The target is a dinitrogenase iron-molybdenum cofactor biosynthesis domain-containing protein from Alphaproteobacteria.

Target sequence: MSAIALPQADRKRWIAVLVARTRRKAVLSPFFSKSDGLLVIDPCSHAREFRQNPERTTEATRELILASGIGRLVCGFIAKPDRDTLSARGIDIRIGSCARSIDALIRDFENLPSA

Starting minibinder: QEEISLEEVKKLVKKLLKLSRKVLNMSESGESEEDIEEEKKIKSSLDRIHKKLLRARDKYPDIDSFEEFYDEED

Predicted complex (target, then binder):
């Protein structure tokens, strides 16, 4: 059975990162609507889950994020309607630089600029 | 500094996309000292562009919506 059967409310402290990805490497996608998928990370256990975004549309990206049950998101630049939709669902959205590693973004989440 | 034009923002968006793709592709092949230095240089440029676009959000809040970078998606 998948992690979906586990307590979804506990994922509020989890951090998701929108990424562009190859087989070997993922980097923060510089824009919200152009990601290859969502990397979902438990900062306490360091467990990681990748969820593909094959459509790469804004609507698909929003749905992927909302389905993950996370409460914290690092993404690239994001348009106001998308930010407002996700923030209305309680997600703390921060803008990261794709020049930084994903681990560095997670460690520094509280200092990242709000979306 | 605060009077960044829309044309300059569009240039920065295109450059950010291009360089981010370059970094992603370089890690699959580069292990030489020259590749490491090139990646560091590109990441420095990415960081400068990121900071400029962060400041530009006050005037251009929907940077993600510029059509130019969607044309190069495929």
């Amino acid at each position: 059975m998948s992690a979906i059967a586990l307590p979804q409310a506990d994922r509020k402290r989890w951090i998701a990162v929108l990424v562009a990805r190859t087989r070997r490497k993922a980097v923060l996608s510089p824009f919200f609507s152009k990601s290859d998928g969502l990397l979902v990370i438990d900062p306490c256990s360091h467990a990681r889950e990748f969820r593909q975004n094959p459509e790469r549309t804004t609507e698909a990206t929003r749905e992927l994020i909302l389905a993950s049950g996370i409460g914290r998101l690092v993404c690239g630049f994001i348009a106001k309607p998308d930010r407002d939709t996700l923030s209305a669902r309680g997600i703390d959205i921060r803008i990261g630089s794709c020049a930084r590693s994903i681990d560095a973004l997670i460690r520094d989440f509280e200092n990242l600029p709000s979306a | 500094q605060e009077e960044i034009s829309l044309e300059e923002v569009k240039k920065l968006v295109k450059k950010l996309l291009k360089l981010s793709r370059k970094v992603l592709n370089m890690s699959e092949s580069g292990e030489s000292e020259e590749d490491i230095e090139e990646e560091k240089k590109i990441k420095s440029s990415l960081d400068r562009i990121h900071k400029k676009l962060l400041r530009a959000r006050d005037k251009y809040p929907d940077i993600d919506s510029f059509e130019e970078f969607y044309d190069e998606e495929d």

All structures and binding outcomes here are computed predictions, with no assay behind them.

## Mutant 1: His50Phe

The starting binder is our template, the design to beat. Its His50, in helix 2, rests against the target's Phe77, Gly96 and Ser97. Is His50Phe affinity-enhancing, affinity-reducing or neutral?

Prediction: Neutral. Phenylalanine keeps those contacts and adds the target's Ile95, while binder Asp47 gains a hydrogen bond to target Ser97. Either ring seems to fit.

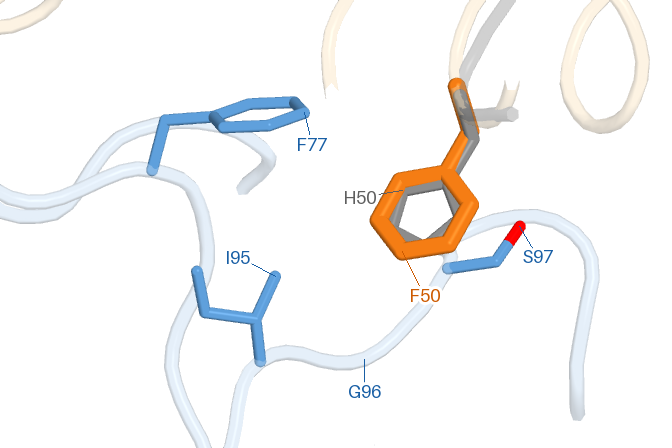
His50Phe, old side chain gray and new orange, with target Phe77, Ile95, Gly96 and Ser97 in blue. Only one of the repeated predictions is pictured each time, with dashes for its possible hydrogen bonds; the text goes by what most predictions agree on, which may be fewer bonds.

## Mutant 2: Leu16Val/Leu24Lys/His50Tyr/Arg57Asp

In helix 1, Leu16 touches the target's Pro30, Phe31 and Phe77, and Leu24 lies along the target's Ala20 to Thr22, Lys25 and Val27. In helix 2, His50 and Arg57 both meet target Phe77. How does this mutant stack up against the template?

Prediction: Far behind, with no reliable binding pose. Putting a charge at tightly packed position 24 and reversing one at 57 are plausible causes, though neither is isolated.

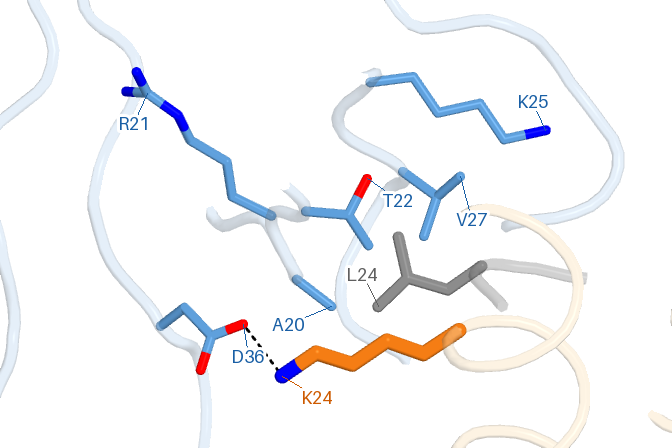
Leu24Lys with target Ala20, Arg21, Thr22, Lys25, Val27 and Asp36.

## Mutant 3: Glu28Asp

The binder's loop residue Glu28 hydrogen-bonds to the target's Thr22. What's the verdict on shortening it?

Prediction: No real change in binding. Aspartate forms a salt bridge with target Arg24 instead, apparently an even trade.

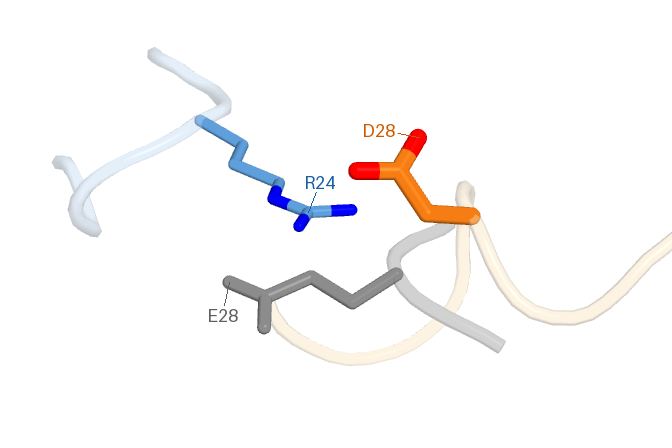
Glu28Asp with target Arg24, the old binder overlaid on the new pose.

## Mutant 4: Leu16Ile/Glu39Leu/Leu53Val/Arg57His

Binder residues Leu16, Leu53 and Arg57 all touch the target's Phe77, while Glu39 forms a salt bridge with target Lys25. Would these mutations raise or lower binding?

Prediction: Lower it sharply, and no dependable pose emerges. Removing the Glu39 charge while reshaping three side chains around one aromatic ring may be too much at once.

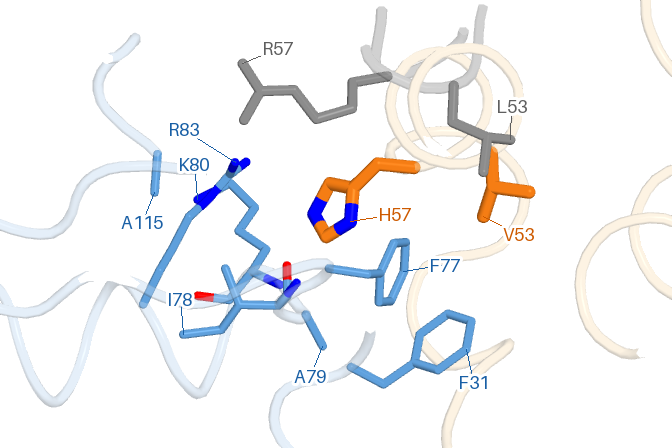
Arg57His and Leu53Val near target Phe31, Phe77, Ile78 and Arg83.

## Mutant 5: Glu67Ala

Glu67, in the binder's helix 3, makes no lasting contact with the target. How does Glu67Ala change binding?

Prediction: It boosts binding. Alanine nestles against the target's Phe31 and Lys34, and its backbone hydrogen-bonds to that lysine. Binder Ile63 also reaches target Phe77, though Tyr70 loses its contacts. A small, uncharged side chain probably lets the helix settle closer. This becomes the template.

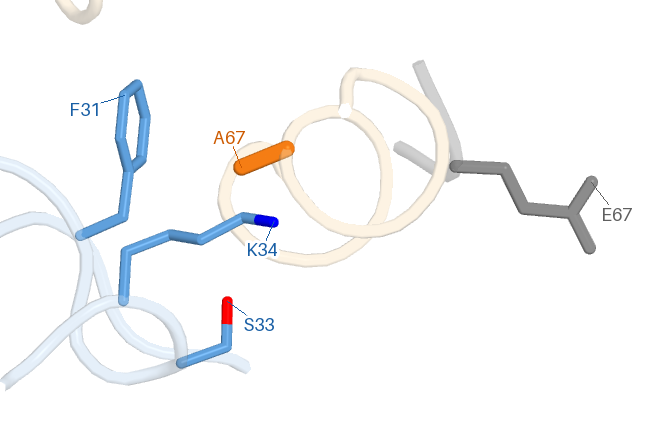
Glu67Ala with target Phe31, Ser33 and Lys34, the old binder overlaid on the new pose.

## Mutant 6: Leu16Met/His50Phe/Ser65Lys

Binder Leu16 touches the target's Pro30, Phe31 and Phe77, His50 meets target Phe77 and Ser97, and Ser65 only grazes target Ala79. Is the combination affinity-enhancing, affinity-reducing or neutral?

Prediction: Affinity-enhancing. Met16 gives up target Phe77, but Phe50 adds target Ile95 and Gly96, and Lys65 settles on target Ala79. His50Phe was neutral alone, so the gain may come from the other mutations or the combination. All three enter the template.

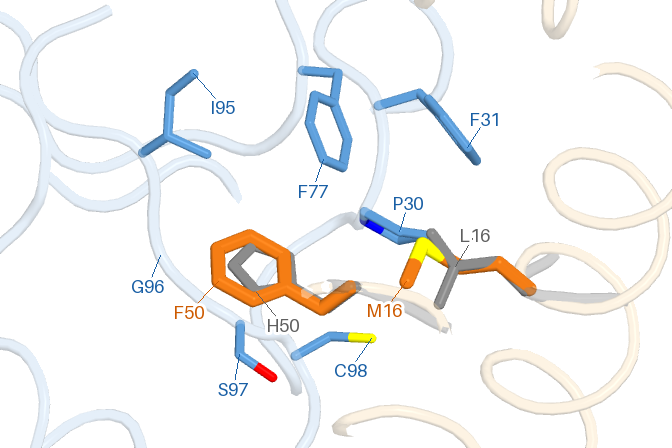
His50Phe and Leu16Met with target Pro30, Phe31, Phe77 and Ile95 to Cys98.

## Mutant 7: Val13Met/Leu46Tyr/Asp71Gln

Binder Val13 sits on the target's Phe31 and Leu46 on its Cys98, while Asp71 has no stable partner. How does this mutant compare with the template?

Prediction: Behind it. Met13 and Tyr46 keep those contacts, Tyr46 adds target Ser97, and Gln71 brushes target Lys34. The extra bulk may nudge helix 1, since binder Met16 trades target Pro30 for Phe77.

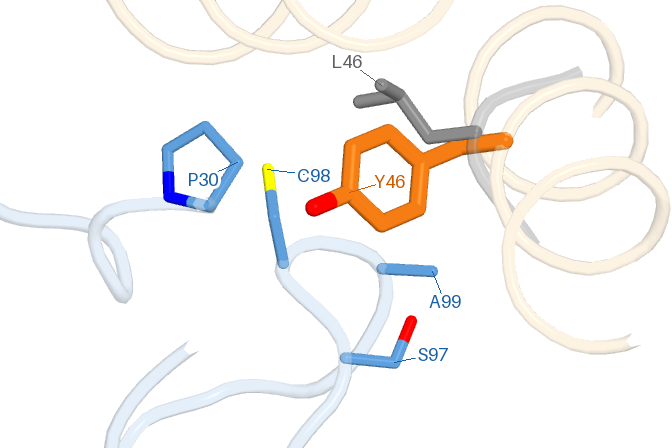
Leu46Tyr with target Pro30, Ser97, Cys98 and Ala99.

## Mutant 8: Tyr60Phe

Tyr60, in a binder loop, makes no consistent target contact. What's the verdict on removing its hydroxyl?

Prediction: Indifferent. Phenylalanine also stays clear of the target, which likely explains the unchanged binding.

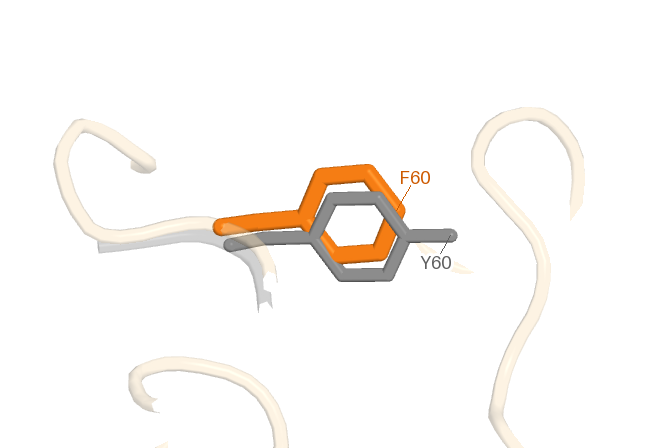
Tyr60Phe, with no target residue near enough to draw.

## Mutant 9: Pro61Tyr/Asp64Met/Ala67Met

Binder Pro61 grazes the target's Ile78, and Ala67 touches its Phe31. Asp64, in helix 3, hydrogen-bonds to the backbone of target Phe32 and Ser33 and to the Ser33 side chain. Should binding rise or fall?

Prediction: Fall. Tyr61 reaches target Lys80, but Met64 touches only target Phe77 and Met67 loses contact. The vanished hydrogen bonds are a likely cost, though the three mutations can't be separated.

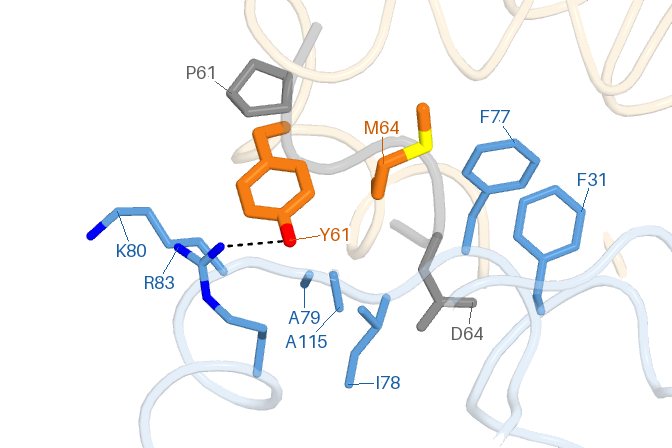
Asp64Met and Pro61Tyr with target Phe31 and Phe77 to Lys80.

## Mutant 10: Lys43Leu

Lys43, in the binder's helix 2, leans on the target's Ala99. What does Lys43Leu do to binding?

Prediction: It leaves binding as is. Leucine makes the same contact, suggesting that the charge matters little.

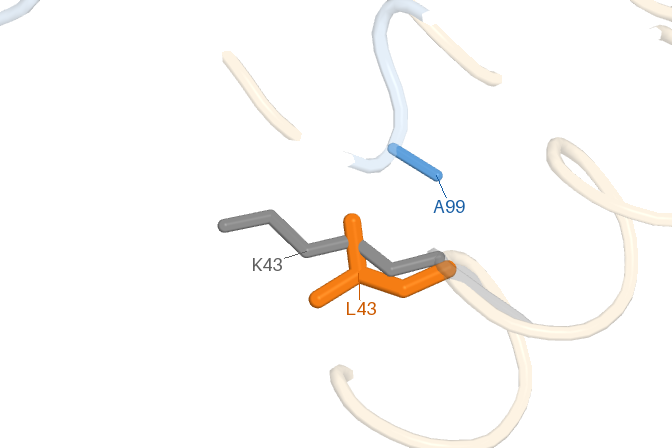
Lys43Leu beside target Ala99.

## Mutant 11: Ser20Val/Lys43Leu/Asp62Asn/Glu72Asp

Binder Ser20 touches the target's Pro30 and Lys43 its Ala99. In the loops, Asp62 contacts target Ala79 and the Lys80 backbone, and Glu72 pairs with target Arg56. Does this set enhance affinity, reduce it or neither?

Prediction: It enhances affinity. All those contacts survive, with new salt bridges from Asp72 to target Lys34 and from binder Lys65 to target Asp82. These may help, as may a greasier valine against proline, but no single mutation can take the credit. All four join the template.

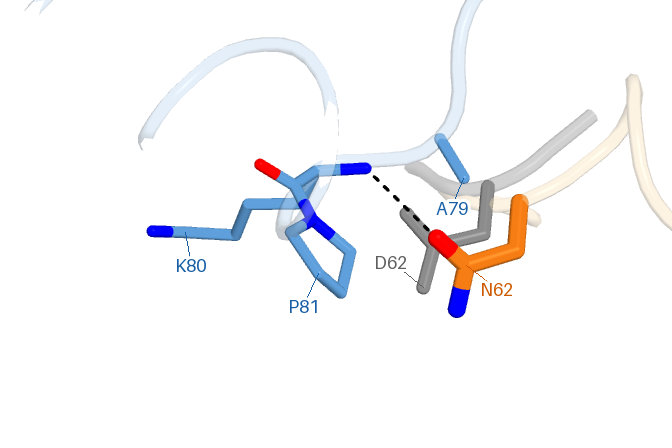
Asp62Asn with target Ala79, Lys80 and Pro81.

## Mutant 12: Asp47Glu

Asp47, in the binder's helix 2, hydrogen-bonds to the target's Ser97 and touches its Ala99. How does a version one carbon longer stack up?

Prediction: Far behind the template. Glutamate keeps the bond to target Ser97 and adds one to the Cys98 backbone, but leaves Ala99. Distant contacts reshuffle, and binder Glu39 loses its salt bridge to target Lys25. The extra length may shift the whole binder.

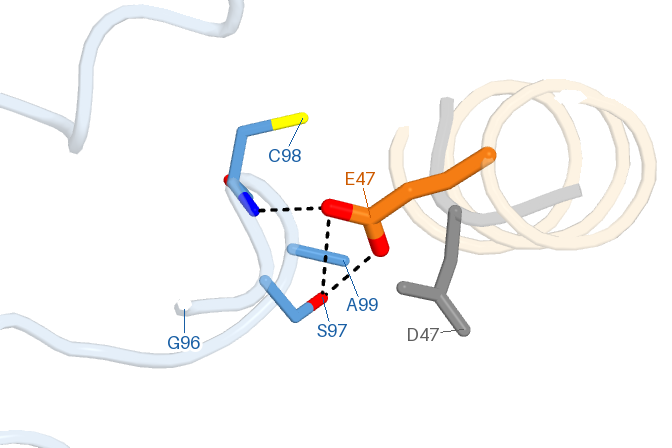
Asp47Glu with target Gly96 to Ala99, the old binder overlaid on the new pose.

## Mutant 13: Leu24Met/Glu28Gln/Leu43Met/Ile63Phe

Binder Leu24 fits against the target's Ala20 to Thr22 and Lys25 to Val27. Glu28, Leu43 and Ile63 touch target Arg24, Ala99 and Phe77, respectively. What's the binding verdict?

Prediction: Unfavorable. Met43 holds its contact and Phe63 adds target Phe31, but Gln28 disengages. Met24 loses target Ala20, Ala26 and a backbone hydrogen bond to Thr22, hinting that branched leucine fits better.

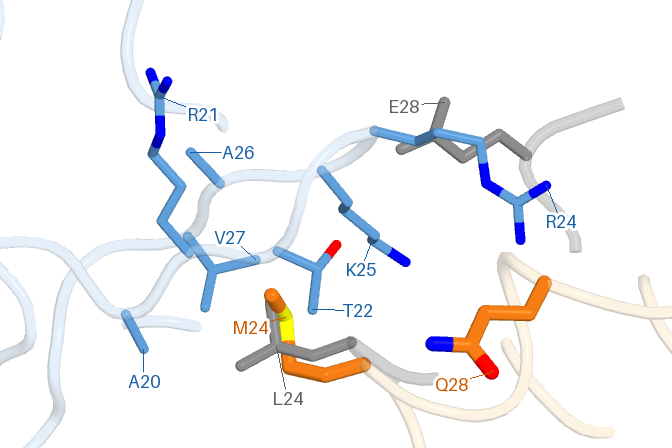
Leu24Met and Glu28Gln with target Ala20 to Thr22 and Arg24 to Val27.

## Mutant 14: Asp64Trp

Binder Asp64 hydrogen-bonds to the target's Phe32 and Ser33, although it lies near the like-charged target Asp82. Would tryptophan raise or lower binding?

Prediction: Lower it. The ring touches target Phe31 and Phe77 to Ala79, but the hydrogen bonds disappear, as they did with methionine. Binder Asn62 also loses its hold. Polar anchoring appears to matter more here than hydrophobic bulk.

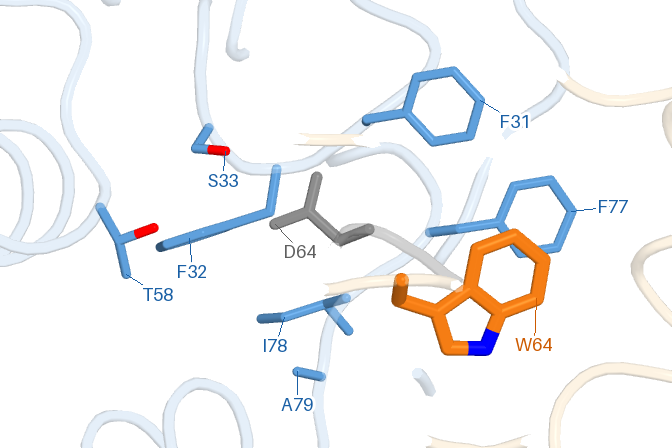
Asp64Trp with target Phe31 to Ser33 and Phe77 to Ala79.

## Mutant 15: Leu24Met/Phe50His/Glu68Pro

Binder Leu24 lies across the target's Ala20 to Thr22 and Lys25 to Val27, and Phe50 covers target Phe77 and Ile95 to Ser97. Glu68 touches target Ser33 and hydrogen-bonds to Thr58. How does binding respond?

Prediction: It erodes badly. Met24 packs less widely, His50 makes only a hydrogen bond to the target's Gly96 backbone, and Pro68 loses contact. Proline may also distort helix 3, but the blame can't be apportioned.

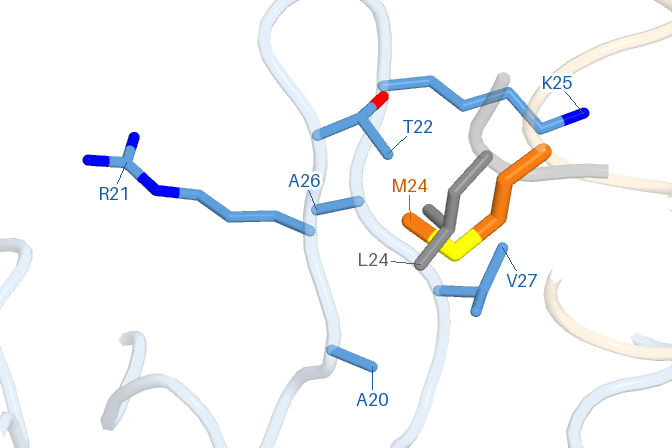
Leu24Met with target Ala20 to Thr22 and Lys25 to Val27.

## Mutant 16: Met16Trp/Arg21Tyr/Asn25Tyr/Leu43Ile

In the binder, Met16 touches the target's Pro30 and Phe31, Arg21 pairs with target Asp36, Asn25 skims target Thr22, and Leu43 meets target Ala99. Is this mutant affinity-enhancing, affinity-reducing or neutral?

Prediction: Strongly affinity-reducing. Trp16 adds target Phe77 and Cys98, Tyr25 rests on target Thr22, and Ile43 keeps its contact. However, the Arg21 salt bridge goes, as do hydrogen bonds from binder Leu24 and Asp47. The large rings may be crowding out polar contacts.

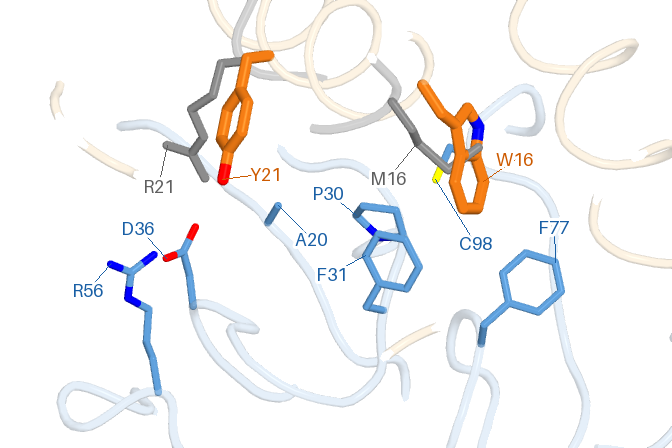
Met16Trp and Arg21Tyr with target Pro30, Phe31, Asp36, Arg56, Phe77 and Cys98.

## Mutant 17: Leu17Asn/Leu46Phe/Leu54Phe/Arg57Ile

Binder Leu17 touches the target's Phe31 and Lys34. Along helix 2, Leu46, Leu54 and Arg57 meet target Cys98, Ile95 and Phe77, respectively. Where does this mutant land against the template?

Prediction: Far behind. Asn17 keeps only target Phe31, Phe46 adds target Ala99, Phe54 swaps target Ile95 for Phe77 and Pro113, and Ile57 stays on Phe77. Binder Asp47 loses its bond to target Ser97, perhaps because the rings displace helix 2.

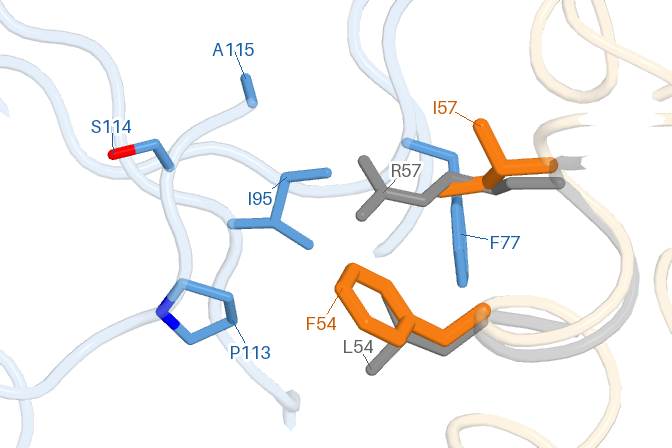
Arg57Ile and Leu54Phe with target Phe77, Ile95 and Pro113 to Ala115.

## What the target wants

The best design is mutant 11, predicted to bind far better than the start, with a confidently modelled interface. It carries Leu16Met/Ser20Val/Lys43Leu/His50Phe/Asp62Asn/Ser65Lys/Glu67Ala/Glu72Asp.

Final sequence: QEEISLEEVKKLVKKMLKLVRKVLNMSESGESEEDIEEEKKILSSLDRIFKKLLRARDKYPNIDKFAEFYDDED

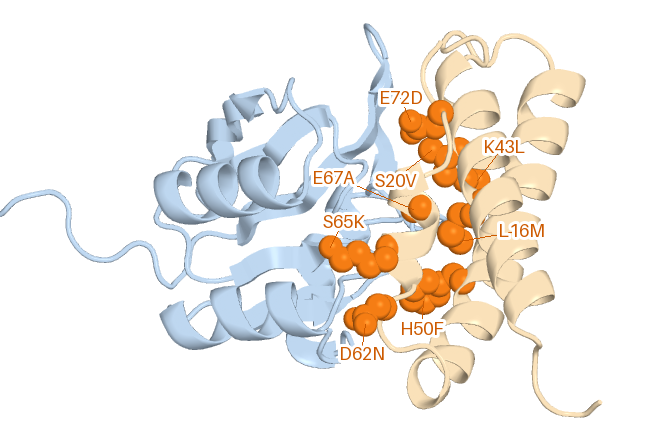
The final complex, target pale blue and binder pale orange, with side chains changed from the start as orange spheres.

The predictions favor moderately sized hydrophobic side chains at binder positions 13, 16, 17 and 20, covering the target's Pro30 and Phe31, and leucine at 24 against its Ala20 to Val27 stretch. Binder Phe50, Leu53, Arg57 and Ile63 surround target Phe77. Every mutant that replaced Leu24 or Arg57 fared worse, though always alongside other mutations.

Single mutations give the clearest predicted preferences: aspartate at binder position 47 for target Ser97, aspartate at 64 for target Phe32 and Ser33, and a small alanine at 67 against target Phe31 and Lys34. The favored design also pairs binder Arg21, Glu39, Lys65 and Asp72 with opposite charges on the target. Binder positions 28, 43 and 60 tolerate the single swaps tried.

The models argue against lengthening the binder's Asp47, making position 64 hydrophobic, or loading helices 1 and 2 with several large side chains at once, since their extra packing tends to come at the expense of contacts elsewhere.